# Fitting a nanobody to the protease Prp

The starting design is a 117-residue nanobody that sets all three of its binding loops, CDR1 to CDR3, against the ribosomal processing cysteine protease Prp from Proteinivoraceae.

Target sequence: MVKVSFKKEKENYVGYEIVGHSGYSQHGEDIVCAAISALAQTTLLGIKKLVTEDLTYDVRSGYLKVTYPKKLTEKQRADVNLLTEAMFLGLREIEKQYEKYLKVSIVSI

Starting nanobody: EVQLVESGGGLVQPGGSLRLSCVGSGRFSIALLLGWYRQAPGQEPEFLARIDFVGDTNYADSVKGRFTISRDLAKSTVYLQMDYLKPEDTAVYYCNAEFIRGGLEAWGQGTQVTVSS

Computed backbone of the complex, before any changes:
């Protein structure tokens, strides 16, 4: 099971974190992991290339954490929120069909 | 499934250069990390270089300035350019890929590099 958590401060996304878990492999899990990875990588790259280079991230086997800058213009904040919401909505649809393989949550801070 | 195949090893004189290639199949393009390692007989595996999906690189101190990792995603290939080779660089060189799932790594078969006069 892969766990994806989105961090929110009030109305604004402040980042996301993905934790993979080693366990018994199932064929359906590989397809879901590919979809999660594509969405997560696209969101990070999209924000970094199109909105702000100031985001930070930590990446290692089975782990990705992305943290957005605290100082964003109003436009940058709207763009970050839009791209992050798109990732969340896509993952929620995957979770509905593959709940054994993916857990999606929002954590308010 | 992901399969990785290294090539480009061989015999080279001290001070020479080699370029290693690692061609991947399947889910290669969704890897979080691509890397190169080496192992000499009777030694522990040694990390050499890593490139992440953003394109940021990391090198071991022993090869920094001499080795360069790069990738060509259109060709599903990661490279290791090795310059100013020394006899102590003699080893089997392996590429690897690491994924969001965790605990699932892909490794190549290895390619021999021999630095000798």

Residues are numbered sequentially along each chain, without an antibody numbering scheme. All structures and effects on binding are computed rather than measured.

CDR1 lies along a Prp helix, with its Arg27 forming a salt bridge to the target's Asp30. CDR2 covers a largely hydrophobic patch around Prp's Leu44, Leu45, Tyr57 and Val59. CDR3 reaches toward the target's Cys33 and the acidic pair Glu29 and Asp30.

Every substitution is in the nanobody, and each design is compared with the baseline, the best design so far.

## The helix-facing loops, CDR1 and CDR2

What happens when CDR1 takes on two polar residues, through Ile30Gln and Leu32Thr?

Result: The design is predicted to bind far worse. Gln30 still touches Prp's Ala34 but lacks the backbone hydrogen bonds that Ile30 makes to the target's Ser37 and Gln41. Thr32 only grazes Prp's Gln41 and Val59, where leucine rests firmly. The loop seems less well seated, though either substitution could be responsible.

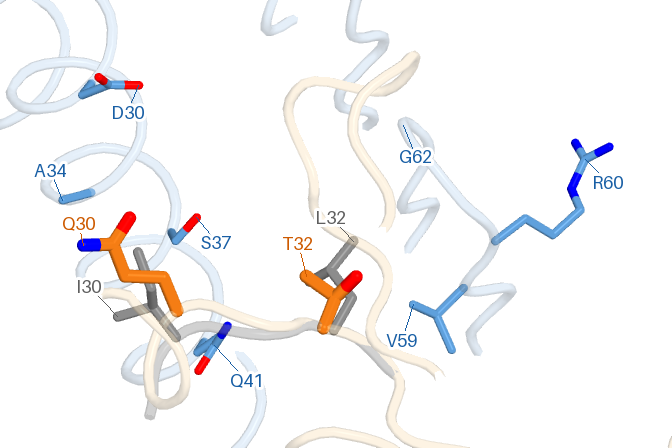
Ile30Gln and Leu32Thr near Prp's Ala34, Ser37, Gln41 and Val59, with old side chains in gray, new ones in orange and target residues in blue. Each close-up shows one of several predicted models, with close polar atoms joined by dashes; the text follows the consensus of the predictions, so the two can differ.

How does CDR2 respond to Phe53Leu with Asp56Phe?

Result: The pair is predicted to be highly damaging, and the nanobody cannot be placed reliably. In the baseline, Phe53 spans Prp's Gln41, Leu44, Leu45, Val59 and Leu64, while Asp56 hydrogen-bonds to the target's Tyr57. Leucine offers less surface and phenylalanine cannot make that bond, so both are plausible causes.

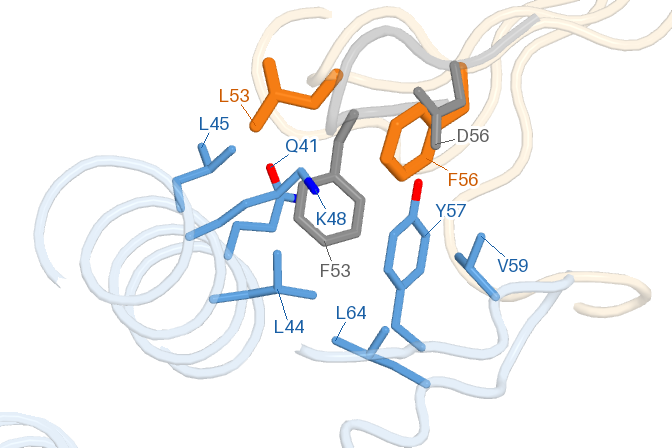
Phe53Leu and Asp56Phe, overlaid on the baseline pose, beside Prp's Leu44, Leu45, Tyr57 and Val59.

## CDR3 and its neighboring loops

What does Gly103Arg do in CDR3?

Result: It is predicted to impair binding. Glycine only brushes Prp's Ser22 and Ser61, whereas arginine lies against Ser22 and Gly23 and hydrogen-bonds to the Gly23 backbone. These added contacts do not explain the loss. Perhaps the loop needs glycine's flexibility here.

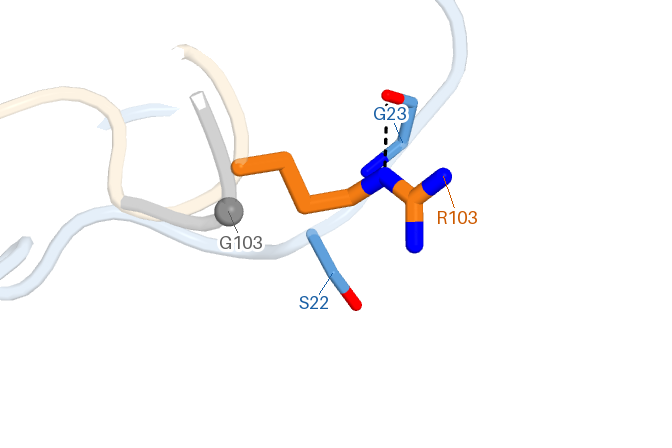
Gly103Arg beside Prp's Ser22 and Gly23.

How do Val54Ile in CDR2 and Phe99Thr in CDR3 fare together?

Result: They are expected to reduce affinity sharply. Ile54 keeps valine's contacts with Prp's Leu44, Leu45, Lys48 and Tyr57, and Thr99 keeps the backbone hydrogen bond to the target's Gly62. Elsewhere, the nanobody's Phe53 loses Prp's Leu45 and Val59, and its Arg27 sits less closely against Asp30. That suggests a wider shift, which cannot be assigned to either substitution.

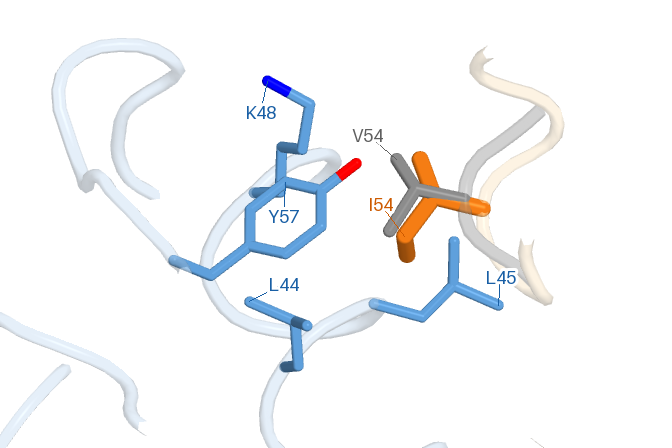
Val54Ile among Prp's Leu44, Leu45, Lys48 and Tyr57.

What about adding a methyl group to CDR3 with Gly102Ala?

Result: This is predicted to improve binding, and the design becomes the baseline. Gly102 only skims Prp's Ser22, Ser61 and Gly62, but Ala102 forms a backbone-to-backbone hydrogen bond with the target's Gly20. The nanobody's Ile30 also settles against Prp's Ser37. Alanine restricts the backbone more than glycine does, which may hold the loop in a shape suited to the new bond.

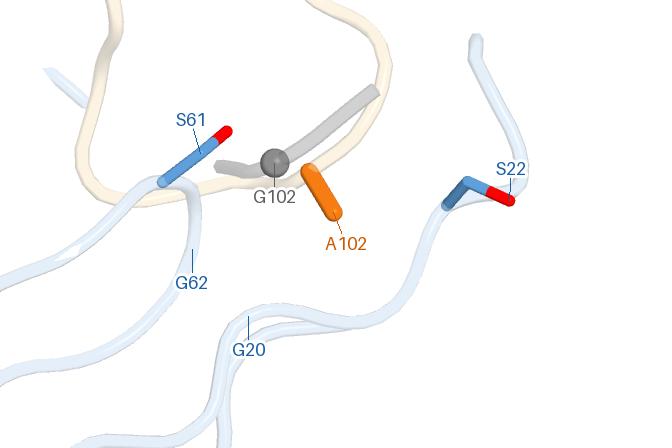
Gly102Ala near Prp's Gly20, Ser22, Ser61 and Gly62.

Where do Leu33Ile and Phe99Leu, which both stay hydrophobic, leave the design?

Result: It is predicted to bind much worse, with no dependable pose. In the baseline, Leu33 rests on Prp's Val59 and Arg60, and Phe99 bonds through its backbone to the target's Gly62. The altered branching at 33 or the missing ring at 99 could disturb the fit.

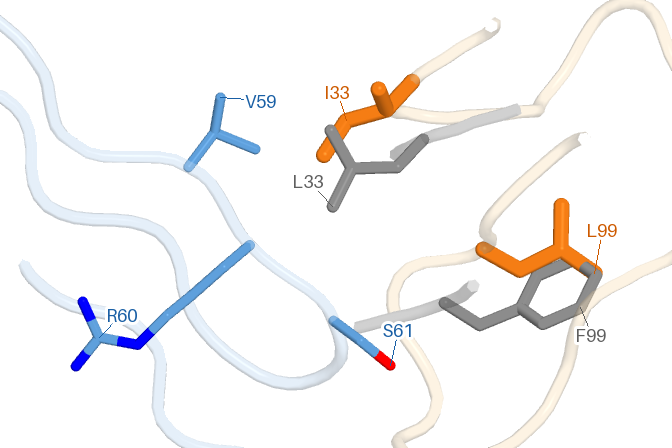
Leu33Ile and Phe99Leu near Prp's Val59, Arg60 and Ser61.

What follows when Glu98Leu removes a charge from CDR3?

Result: Binding is predicted to diminish. Leucine touches Prp's Ser61 just as glutamate does, although the nanobody's Ile30 loses its side-chain contact with the target's Ser37. The contacts explain little, but a polar side chain may be more at home beside this serine.

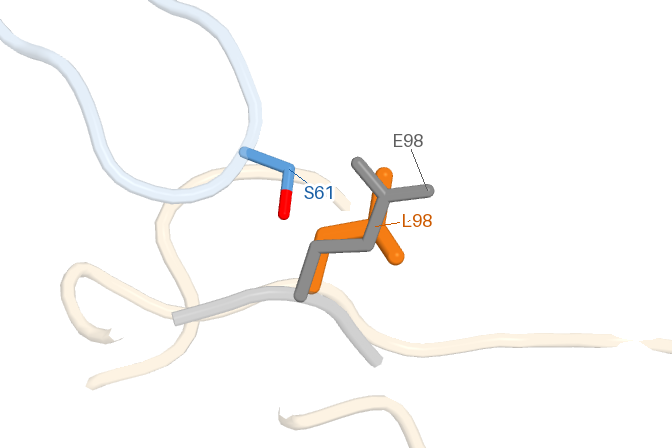
Glu98Leu next to Prp's Ser61.

How does Phe99His, an exchange of one ring for another, turn out?

Result: It is predicted to be severely damaging, and no convincing pose emerges. Phe99's only steady contact is its backbone bond to Prp's Gly62, which histidine could in principle make too. The phenyl ring may therefore support the shape of CDR3 itself, a job the smaller, more polar ring could do poorly.

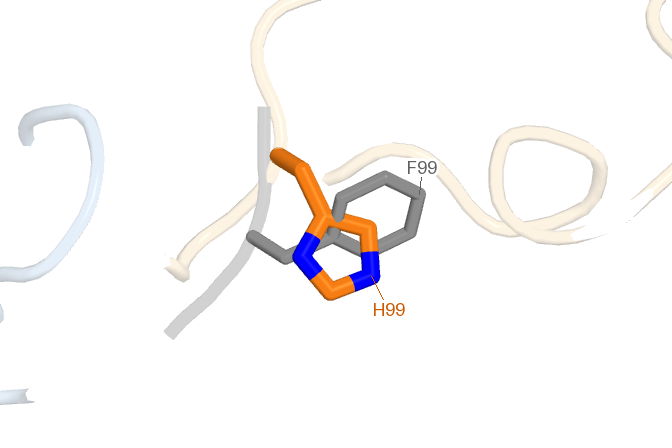
Phe99His, with no target residue close enough to be drawn.

## Around the target's Gln41 and Val59

What comes of enlarging a CDR1 side chain with Leu32Phe?

Result: The substitution is predicted to be tolerated, with binding about the same, so the baseline stays. Phenylalanine keeps leucine's contacts with Prp's Gln41 and Val59 and extends to Tyr63 and Leu64. There seems to be room for a larger hydrophobic group, but little reward for filling it.

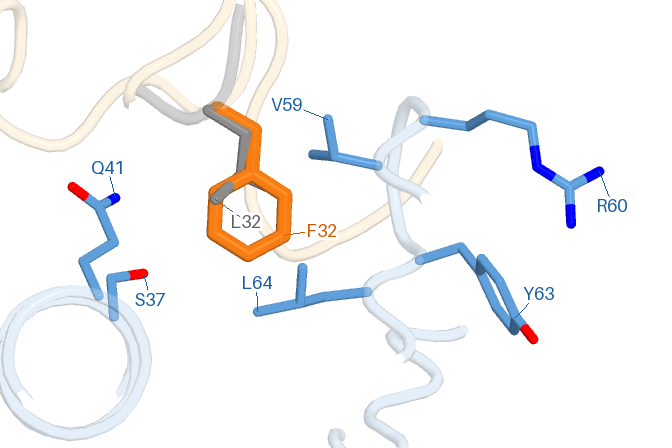
Leu32Phe among Prp's Gln41, Val59, Tyr63 and Leu64.

And Ala31Val together with Phe99Tyr?

Result: This combination is predicted to impair binding greatly, leaving the pose uncertain. In the baseline, Ala31 has only a glancing contact with Prp's Gln41, and Phe99 makes its backbone bond to the target's Gly62. Each substitution adds bulk that might crowd its loop, but their effects cannot be separated.

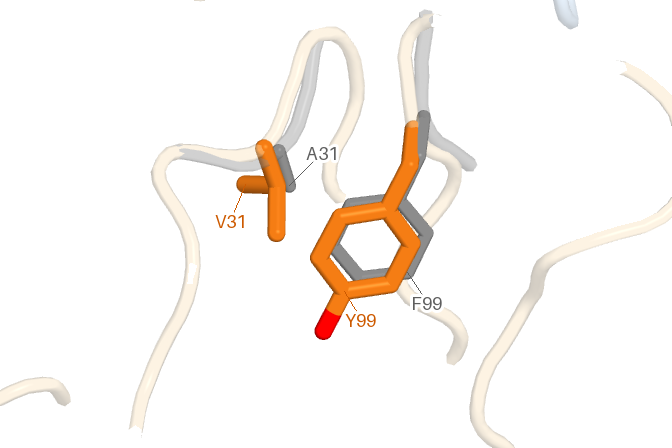
Phe99Tyr and Ala31Val, with no target residue near enough to show.

What is the effect of Leu32Glu combined with Ala102Gly?

Result: Affinity is expected to fall steeply, and the nanobody has no reliable placement. Restoring glycine undoes the change that brought the bond to Prp's Gly20. Yet the starting design has a defined pose with Gly102 and differs from this one only at 32. That points to glutamate, whose charge is probably costly to bury against the target's Gln41 and Val59.

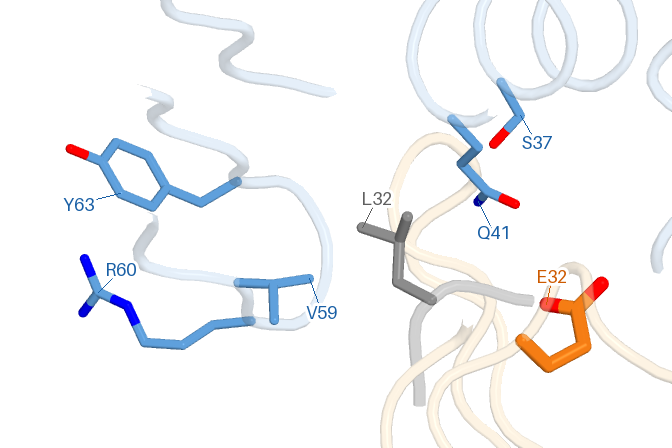
Leu32Glu near Prp's Ser37, Gln41, Val59 and Arg60.

## Near the target's Cys33 and across the site

How do Ile100Leu and Leu104Asp affect CDR3?

Result: Predicted binding is essentially unchanged, and neither is kept. Ile100 contacts Prp's Ile18 and Cys33, while Leu100 keeps Ile18 and trades Cys33 for Val2, Ile36 and Ser37. This mostly hydrophobic recess appears to accept either shape. Leu104 only grazes the target's Cys33, and Asp104 finds no consistent partner.

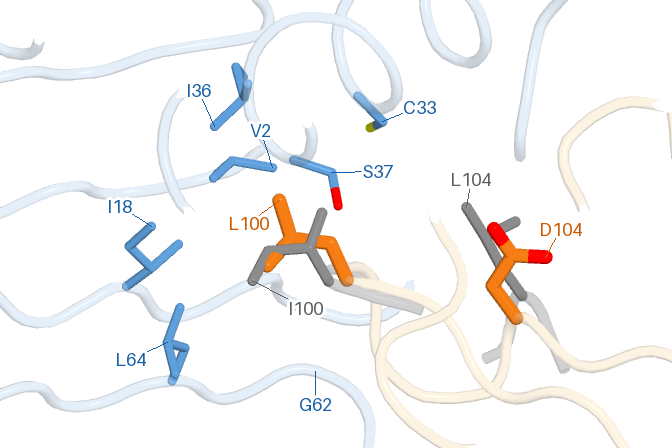
Ile100Leu and Leu104Asp with Prp's Val2, Ile18, Cys33, Ile36 and Ser37.

What does Phe99Ile do on its own?

Result: It is predicted to diminish binding drastically. The baseline's backbone bond to Prp's Gly62 can no longer be assessed, because the pose is unresolved. Isoleucine is strongly hydrophobic, so that property alone seems insufficient, and the size and flat shape of the phenyl ring probably matter.

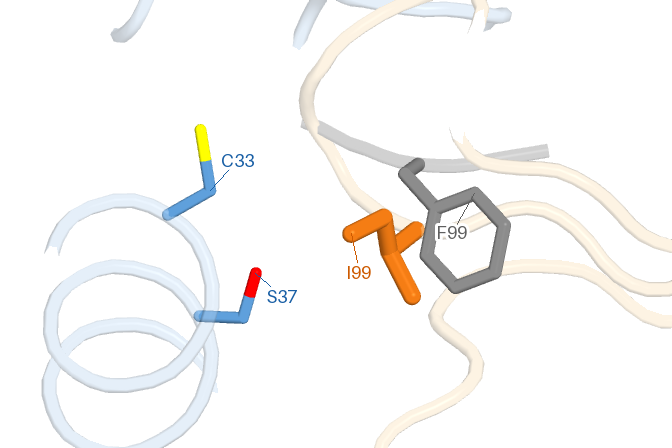
Phe99Ile with Prp's Cys33 and Ser37.

What if Val54Ala accompanies Leu104Asp?

Result: The pair is predicted to be tolerated, with no real gain, and the baseline stands. Ala54 keeps Prp's Tyr57 but gives up valine's contacts with Leu45 and Lys48. Asp104 again has no steady partner, and the nanobody's Arg101 loses touch with the target's Cys33. These contacts appear to contribute little, unless the substitutions offset each other.

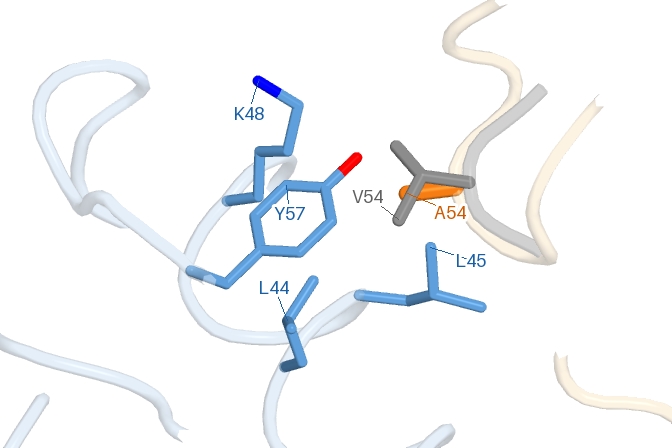
Val54Ala beside Prp's Leu44, Leu45, Lys48 and Tyr57.

How does Leu104Asp fare alongside Ile30Val?

Result: The design is predicted to bind better, and both substitutions enter the baseline. Val30 loses isoleucine's side-chain contact with Prp's Ser37, but keeps Ala34 and the backbone hydrogen bonds to Ser37 and Gln41. The nanobody's Val54 gains contact with the target's Leu44. Asp104 sits near Prp's Asp30, a normally unfavorable meeting of like charges. The contacts do not readily explain the gain, and neither substitution is tested alone.

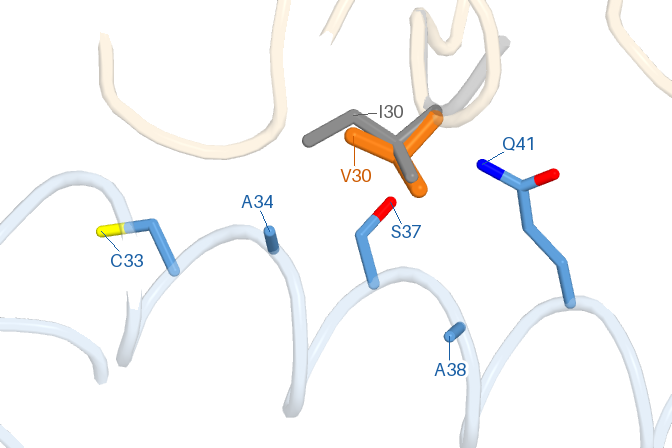
Ile30Val beside Prp's Ala34, Ser37, Ala38 and Gln41.

What happens to CDR1 with Ala31Met and Leu32Val?

Result: A large drop in affinity is expected, and no trustworthy pose is found. Methionine puts a long side chain where alanine just reaches Prp's Gln41, while valine shortens the residue lying against the target's Gln41 and Val59. Crowding, lost contact or both could be at work.

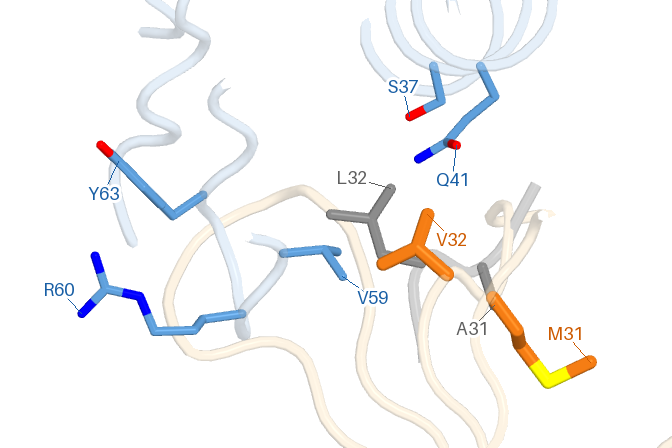
Leu32Val and Ala31Met near Prp's Ser37, Gln41 and Val59.

What do Phe53Trp and Arg101Asn do across CDR2 and CDR3?

Result: They are predicted to impair binding severely. Trp53 contacts Prp's Gln41, Thr42 and Leu45 but loses Leu44, Val59 and Leu64, suggesting that the larger ring sits differently. Asn101 makes only faint contacts and lacks arginine's salt bridges to the target's Glu29 and Asp30. Either loss could account for the outcome.

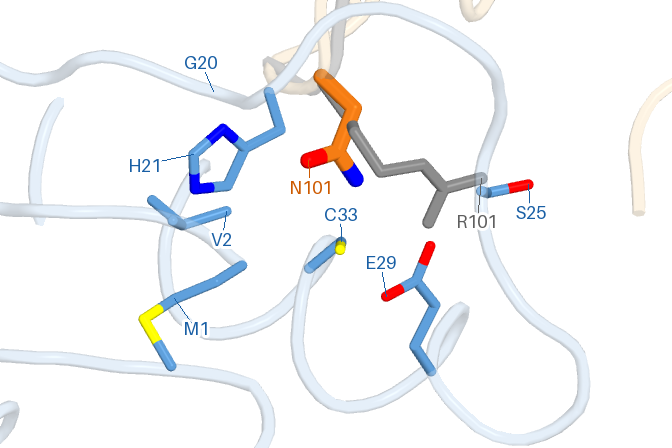
Arg101Asn near Prp's Gly20, His21, Glu29 and Cys33.

How does Phe99His behave now that the baseline carries Val30 and Asp104?

Result: Once again it is predicted to be highly damaging. Phenylalanine makes its backbone bond to Prp's Gly62, whereas the histidine design has no credible pose. The apparent need for the phenyl ring persists in this background.

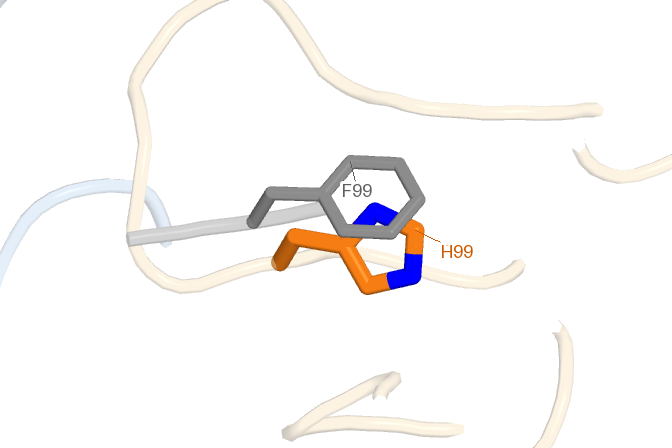
Phe99His, with no Prp residue within drawing range.

## What Prp wants from a binder

The best design carries Ile30Val, Gly102Ala and Leu104Asp. It is predicted to bind better than the start, with a confidently modelled interface.

Final nanobody: EVQLVESGGGLVQPGGSLRLSCVGSGRFSVALLLGWYRQAPGQEPEFLARIDFVGDTNYADSVKGRFTISRDLAKSTVYLQMDYLKPEDTAVYYCNAEFIRAGDEAWGQGTQVTVSS

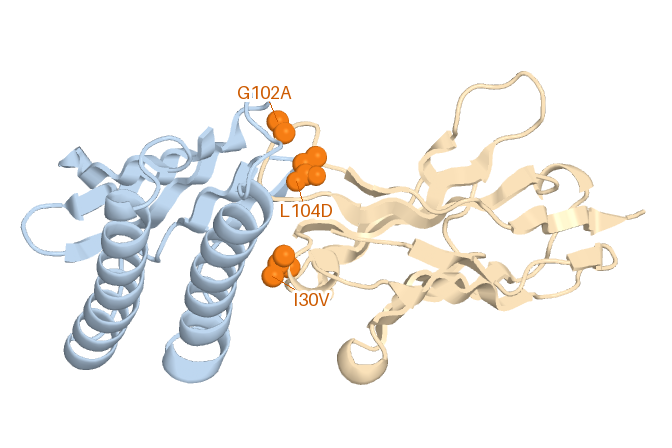
The final complex, with Prp in pale blue, the nanobody in pale orange and side chains that differ from the start as orange spheres.

In CDR3, the predictions most clearly favor phenylalanine at 99, even though it meets Prp through its backbone. They also favor alanine at 102, bonded to the target's Gly20, along with glutamate at 98 and glycine at 103. Position 100 appears to accept isoleucine or leucine, and 104 can take aspartate.

In CDR1, they favor a compact hydrophobic residue at 30, with its backbone bonded to the Prp helix, and leucine or phenylalanine at 32. In CDR2, Phe53 covers the hydrophobic patch, Asp52 and Asp56 hydrogen-bond to the target's Tyr57, and position 54 seems able to shrink. The nanobody's Arg27 and Arg101 complement Prp's acidic Glu29 and Asp30. The case for keeping these CDR2 contacts and arginines rests on the modelled structure and on paired substitutions.

The predictions argue against replacing Phe99, putting an acid at 32, leucine at 98 or arginine at 103. Overall, they favor keeping the loops' backbone hydrogen bonds and hydrophobic fit over simply adding contacts.